# Side-chain changes in a minibinder against a DUF2442 protein

The target is a bacterial DUF2442 domain-containing protein, or possibly one domain of it. Its binding site combines an exposed strand edge with a largely hydrophobic surface formed by the neighbouring helices.

Target sequence: MSSLLRGSEAVDVAVTEDALTVTLSDGRCISAPLVWFPRLKSATASERADWELIGPGDGIHWPQVDEDVSVRWLLSGRC

Starting minibinder, 68 residues: PSFKSVTVTTERKADDEYQLNFIYYDENGNEVMPAYVILTAKKGSPDNDLFAEEIAEGFYKKALRMLQ

Backbone model:
Amino acid sequence: MSSLLRGSEAVDVAVTEDALTVTLSDGRCISAPLVWFPRLKSATASERADWELIGPGDGIHWPQVDEDVSVRWLLSGRC
Amino acid sequence: PSFKSVTVTTERKADDEYQLNFIYYDENGNEVMPAYVILTAKKGSPDNDLFAEEIAEGFYKKALRMLQ
């Protein structure tokens, strides 16, 4: 387990018109352009707000648009 | 597609905040479609520059996939 993954469970998520922002359990935060997440970009505000954590926060799932975002992917770009 | 390449640069905005700037270039070398990522690092960590470099590399690979 790399040191980058310690304290790296998602605890909060925000989707705006411009960005997906993920807050991690150790206080780190990643805000990425929403255009990189086309299913979220094309979603309604209600669909974007309807998210759930995967497990203890290893990832985020949006059931209405069938989109998953992995915290490991955000931190390292690897699937 | 006229979109040929992408570069990433890292800008330190504060002690615990980095902005990763992504600049896409067309076939003629014109800058098109700029994007950025904001990273808030763990405050006081000695590894923050390494954190920013690893994230920049990972998002660079993501940006390359988006060219397709």

All structures and outcomes described here are computational predictions, and none has been tested experimentally.

In the starting model, the binder's third strand paired with the target's edge, Ile38 and Thr40 making backbone hydrogen bonds to target Ser31 and Cys29. Binder Phe22, Ala35, Val37, Phe59 and Met66 gathered around target Trp36, and the binder's helix also lay against target Leu4, Trp73 and Leu75. Each variant was made from the best design so far and compared with it.

## F22W

After F22W, in the binder's second strand, the predicted affinity for the target was lower. Phe22 had rested against target Trp36, and with tryptophan there the binder could not be placed reliably. The larger ring may not have fitted beside the target's own indole.

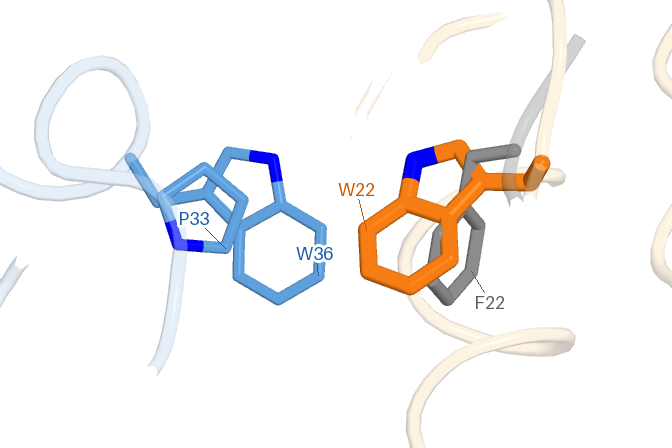
F22W near target Pro33 and Trp36, with the old side chain in gray, the new one in orange and target residues in blue. Dashes in these pictures mark polar contacts in a single prediction; the text counts only contacts that most of the models share.

## K62S

Predicted affinity following K62S, in the binder's helix, was maintained. Like the lysine, Ser62 touched target Trp73, and it added a hydrogen bond to that residue. Binder Phe59 also reached Trp73, while binder Met66 lost target Trp36. These changes may have cancelled out, and the serine was not kept.

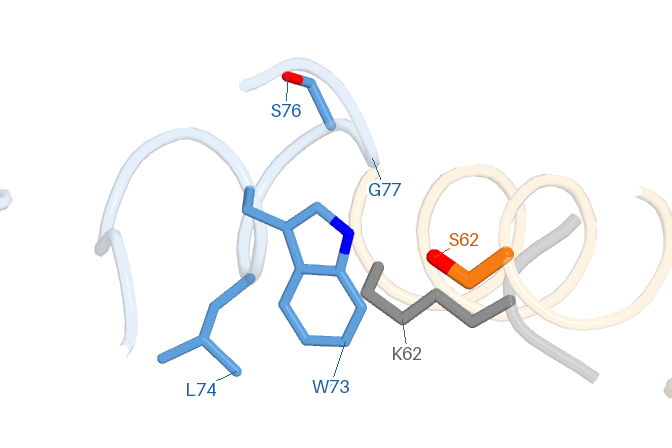
K62S with target Trp73, Leu74, Ser76 and Gly77.

## F51V

With F51V, also in the helix, affinity was expected to decrease. Phe51 had lain against target Leu4 and Arg28, whereas the variant gave no dependable binding geometry. Valine has much less reach and surface, a loss that the starting interface apparently could not absorb.

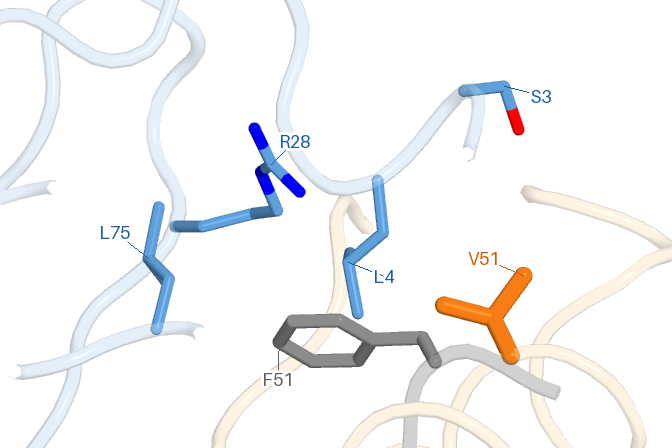
F51V with target Ser3, Leu4, Arg28 and Leu75.

## V37R

After V37R, in the third strand, the computed affinity was lower. Val37 had nestled against target Ala32 and Trp36; where the arginine variant sat was uncertain. A long, charged side chain is costly to bury and probably suited this nonpolar spot poorly.

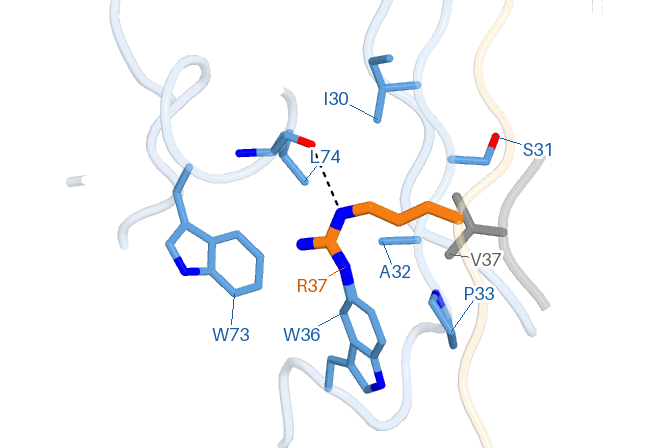
V37R amid target residues including Ile30, Ala32, Trp36 and Leu74.

## A41I

Modelled affinity decreased following A41I, in the loop after the third strand. Ala41 had only grazed target Arg28, and the variant yielded no trustworthy complex. So slight a contact explains little, although the loop may have lacked room for a branched side chain.

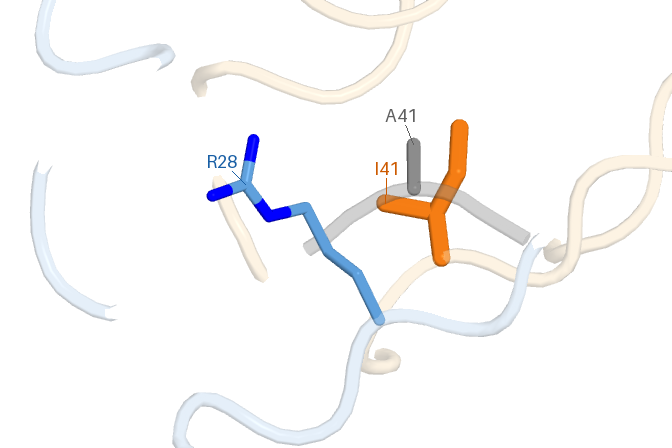
A41I beside target Arg28.

## I55G

With I55G, in the helix, affinity was expected to fall sharply. Ile55 had leaned on target Leu75, and without it the binder had no well-defined position. Glycine removes the hydrophobic side chain and also tends to destabilize helices, so both effects may have contributed.

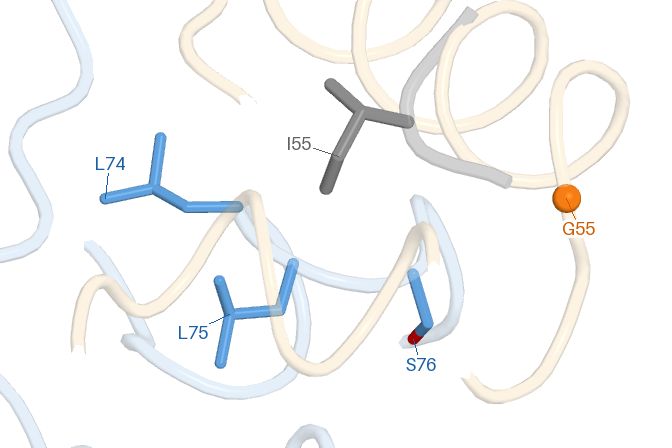
I55G laid onto the earlier design's pose, with target Leu74, Leu75 and Ser76.

## A41E

After A41E, the predicted affinity was lower. A glutamate in this loop could in principle have paired with target Arg28, which alanine had brushed, but no reliable complex emerged to support that. Since hydrophobic and acidic replacements both lost ground, small size may be what mattered here.

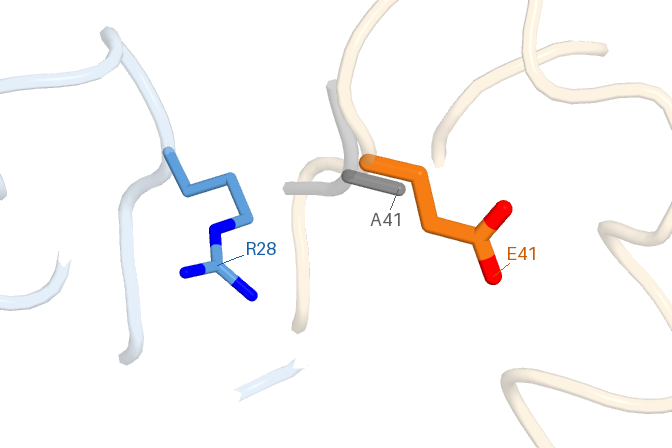
A41E beside target Arg28.

## F51A

Computed affinity following F51A decreased relative to the best design so far. The mutation removed the ring that had linked the helix to target Leu4 and Arg28, and left the binding mode unresolved. As with valine, the starting design seemed to depend on that bulk.

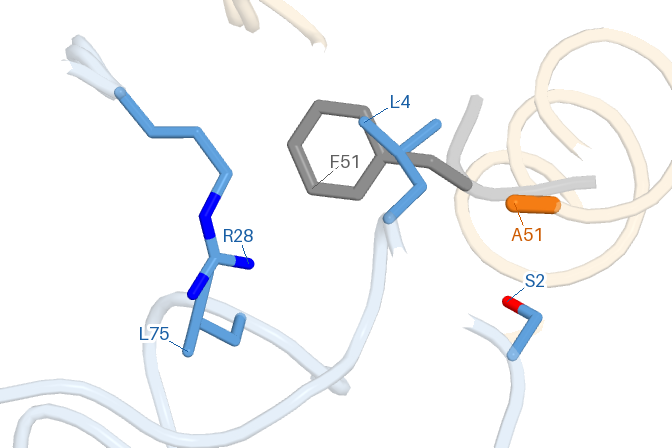
F51A with target Ser2, Leu4, Arg28 and Leu75.

## I55K

With I55K, affinity was predicted to decrease. The variant could not be positioned with any certainty, but a flexible, charged lysine was presumably a poor substitute for isoleucine against target Leu75. The starting sequence remained the best design so far.

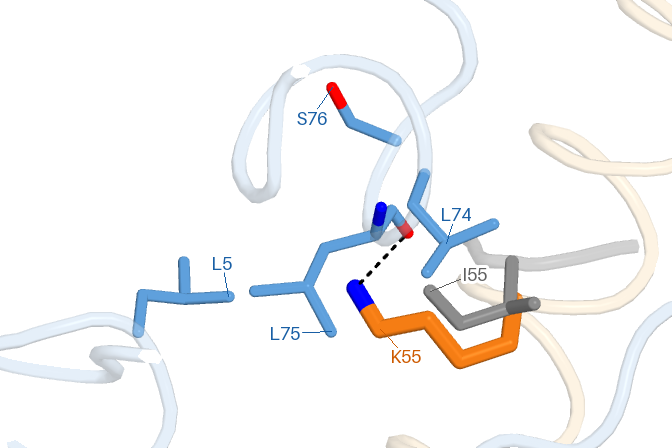
I55K with target Leu5, Leu74, Leu75 and Ser76.

## A35L

After A35L, in the third strand, the predicted affinity was much higher, and this variant became the best design so far. Ala35 had touched target Pro33 and Trp36. Leucine kept both contacts and extended to target Val35, while binder Ala63 came against Trp36 as well.

The larger side chain probably filled out a hydrophobic patch that alanine had covered only in part. The gain came despite the loss of a salt bridge between binder Lys42 and target Asp26.

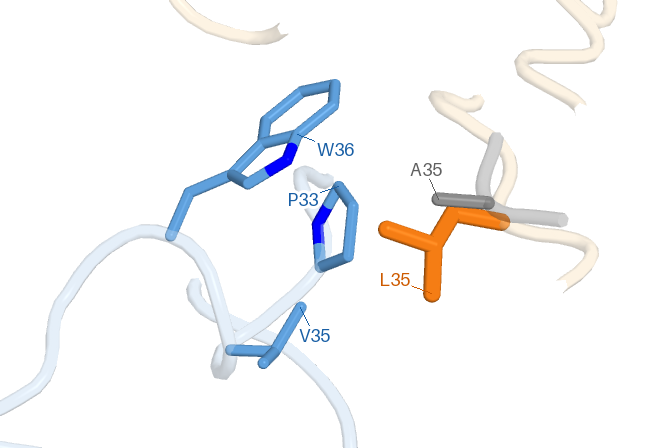
A35L with target Pro33, Val35 and Trp36.

## Y24W

Modelled affinity following Y24W, in the second strand, decreased steeply from that of the Leu35 design. Tyr24 had formed a hydrogen bond to target Trp36. Tryptophan merely rested against that residue, and binder Ala63 lost its contact with it. The bulkier ring may have disturbed the packing around Trp36, so the missing hydrogen bond need not have been the cause.

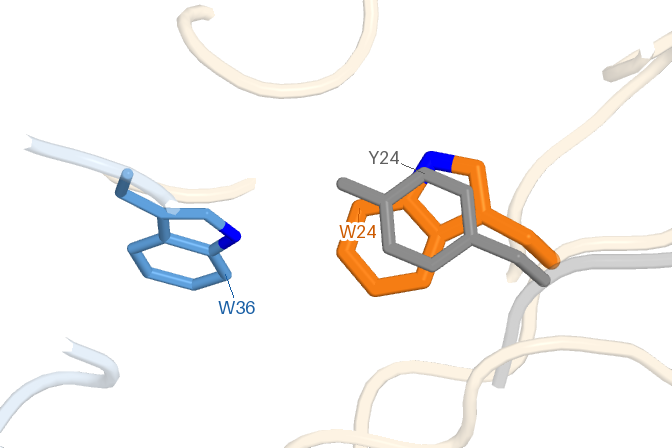
Y24W beside target Trp36.

## I38V

With I38V, in the third strand, affinity was expected to stay put. Valine made the same backbone hydrogen bond to target Ser31 as isoleucine. Both are beta-branched residues that favor strands, which probably sufficed at a position working through its main chain. Ile38 was retained.

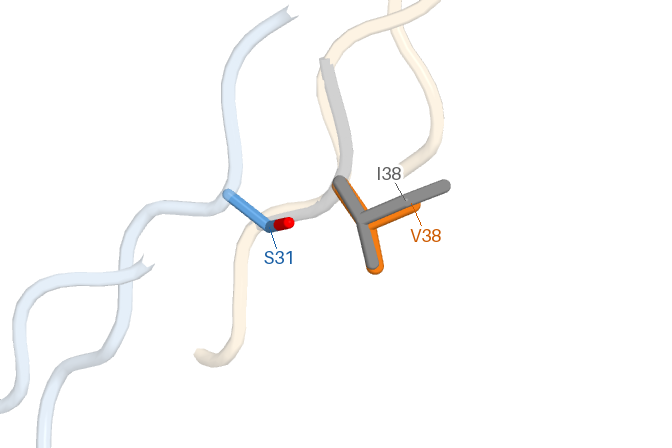
I38V beside target Ser31.

## F51V in the Leu35 design

After F51V, now made alongside Leu35, the predicted affinity was about the same. Here Phe51 lay against target Arg28, and valine touched target Leu4 instead. Binder Leu39 lost its contact with target Ile30, and binder Lys62 its hydrogen bond to the backbone of target Trp73.

The same mutation had set the starting design back, so the extra packing from Leu35 may have made the ring more dispensable. Valine offered no advantage, however, and Phe51 stayed.

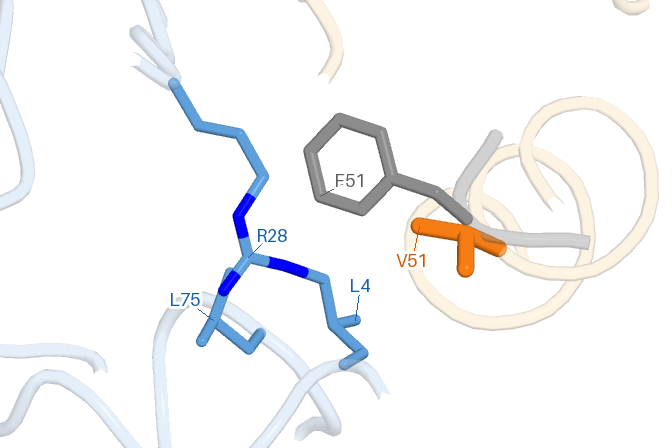
F51V with target Leu4, Arg28 and Leu75.

## K62E

Computed affinity increased following K62E, and the mutation was carried forward with Leu35. Lys62 had touched target Trp73 and hydrogen-bonded to its backbone. Glutamate gave up that bond but lay against both target Trp36 and Trp73. Binder Phe59 also gained Trp73, and the salt bridge from binder Lys42 to target Asp26 returned.

Glu62 formed no salt bridge itself, so fuller packing around the two tryptophans is a plausible explanation. Serine, which had made little difference in the starting design, had reached only one of them.

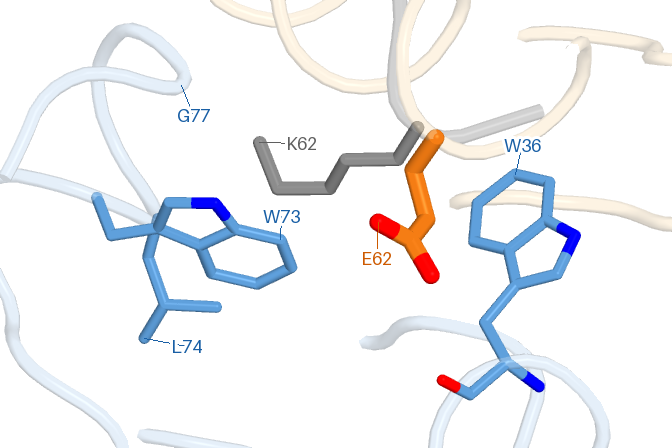
K62E with target Trp36, Trp73, Leu74 and Gly77.

## D47E

With D47E, in the loop before the helix, affinity was expected to drop greatly. Asp47 had scarcely reached target Ser3, and the longer glutamate made a hydrogen bond to it. Elsewhere, target Trp36 lost its hydrogen bond with binder Tyr24 and its contact with binder Ala63. In this particular design, a gain at the rim may have shifted the binder at the expense of the centre, though the contacts hardly account for so large a drop.

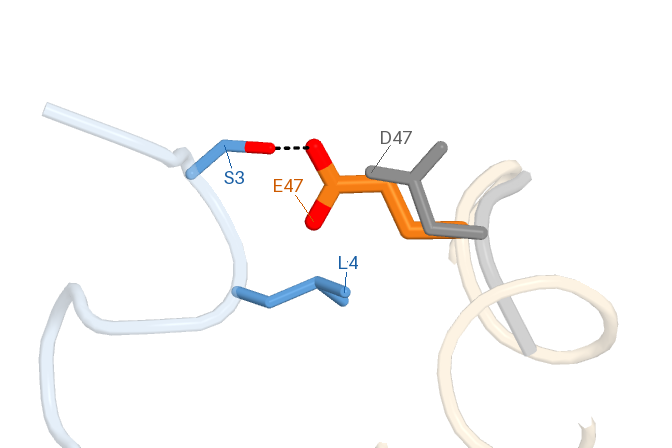
D47E with target Ser3 and Leu4.

## P34R

After P34R, in the third strand, the predicted affinity was higher, and Arg34 joined Leu35 and Glu62 in the best design so far. Neither proline nor arginine made a consistent contact with the target, and binder Tyr24 lost its hydrogen bond to target Trp36, so the contacts do not explain the gain. Removing proline's backbone constraint might have let the strand settle better around neighbouring Leu35.

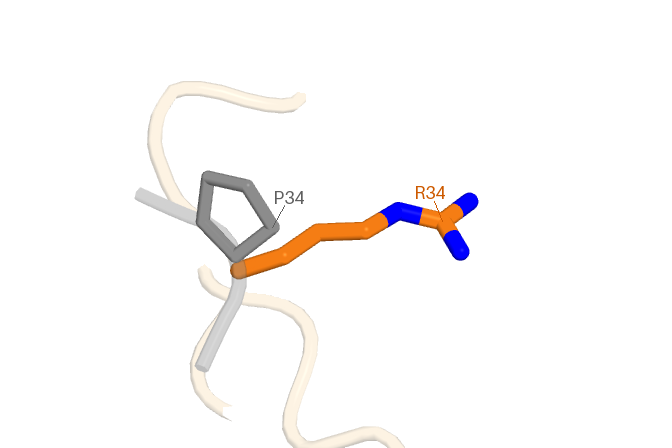
P34R, with no target residue close enough to be drawn.

## D47E in the Arg34 design

Modelled affinity following D47E, this time with Arg34 present, was maintained. Asp47 had just skimmed target Leu4, glutamate made no persistent contact, and binder Ile55 picked up target Ile30. Neither the Ser3 bond nor the losses at target Trp36 recurred, suggesting that the earlier penalty depended on the surrounding design. Asp47 was kept.

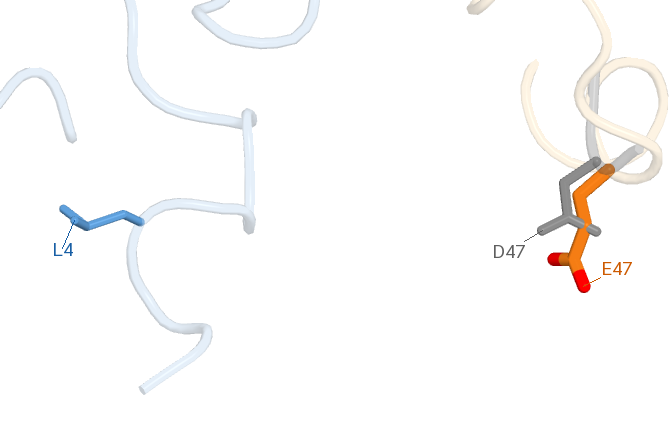
D47E near target Leu4.

## Y36P

With Y36P, in the binder's third strand, affinity was predicted to hold steady. Tyrosine and proline alike made only glancing contact with target Ser31, Ala32 and Pro33. Binder Phe51 gained target Leu75 and binder Ile55 gained target Ile30, while binder Val37 lost target Ala32. Proline often disrupts strands, but small adjustments seem to have accommodated it here. It was not carried forward.

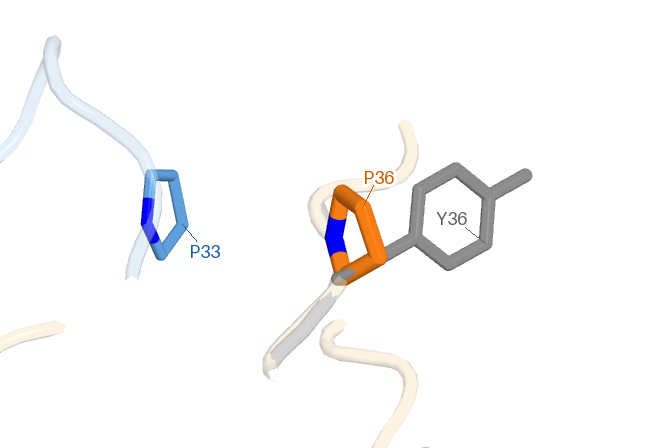
Y36P beside target Pro33.

## E54V

After E54V, in the helix, the computed affinity was essentially unchanged. Glu54 had lain against target Met1. Valine met target Leu4 instead, while binder Leu50 lost its own contact with that leucine. One hydrophobic contact apparently replaced another, and Glu54 was retained.

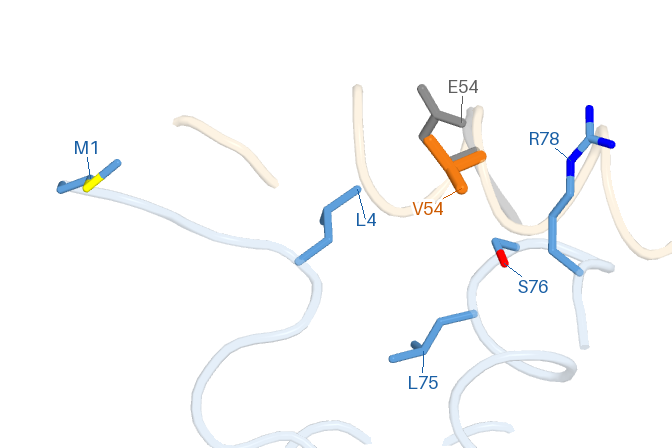
E54V with target Met1, Leu4, Leu75, Ser76 and Arg78.

## The final design and what the target favors

The best design overall carried P34R, A35L and K62E. It was predicted to bind far better than the start, with a confidently modelled interface.

Final sequence: PSFKSVTVTTERKADDEYQLNFIYYDENGNEVMRLYVILTAKKGSPDNDLFAEEIAEGFYKEALRMLQ

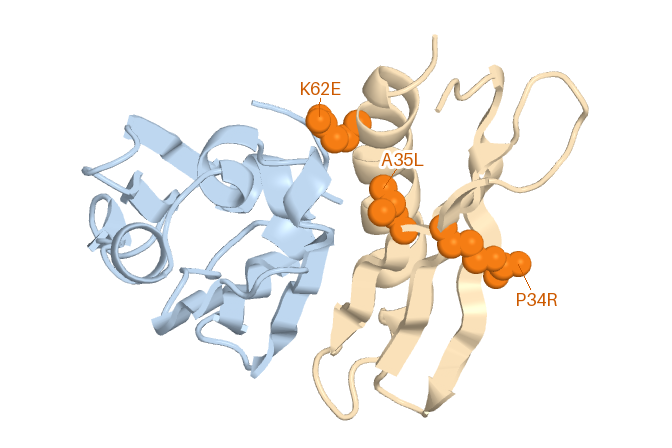
The final complex, with the target in pale blue, the binder in pale orange and the side chains changed by P34R, A35L and K62E as orange spheres.

The predictions favor a binder that pairs a strand with the target's edge and surrounds target Trp36 with well-fitted, mostly hydrophobic side chains. Binder positions 38 and 40 supply the backbone bonds to target Ser31 and Cys29, and either isoleucine or valine serves at 38. Binder Phe22, Leu35, Val37, Phe59, Ala63 and Met66 enclose Trp36, with leucine strongly preferred to alanine at 35, probably because it also reaches target Val35.

Along the helix, the models favor a substantial hydrophobic residue such as isoleucine at 55, facing target Leu75, and glutamate over lysine at 62, against target Trp36 and Trp73. Phenylalanine is the safer choice at 51, although valine was tolerated once Leu35 was present. In the strand, arginine is preferred to proline at 34, for reasons the contacts leave open. Binder positions 36 and 54 each accepted a very different side chain.

The predictions argue against tryptophan at binder positions 22 and 24, arginine at 37, glycine or lysine at 55, and larger replacements for Ala41. Glutamate at 47 was neutral at best. Individual hydrogen bonds and salt bridges were poor guides to predicted affinity, so the packing around target Trp36 appears to be the first thing to preserve.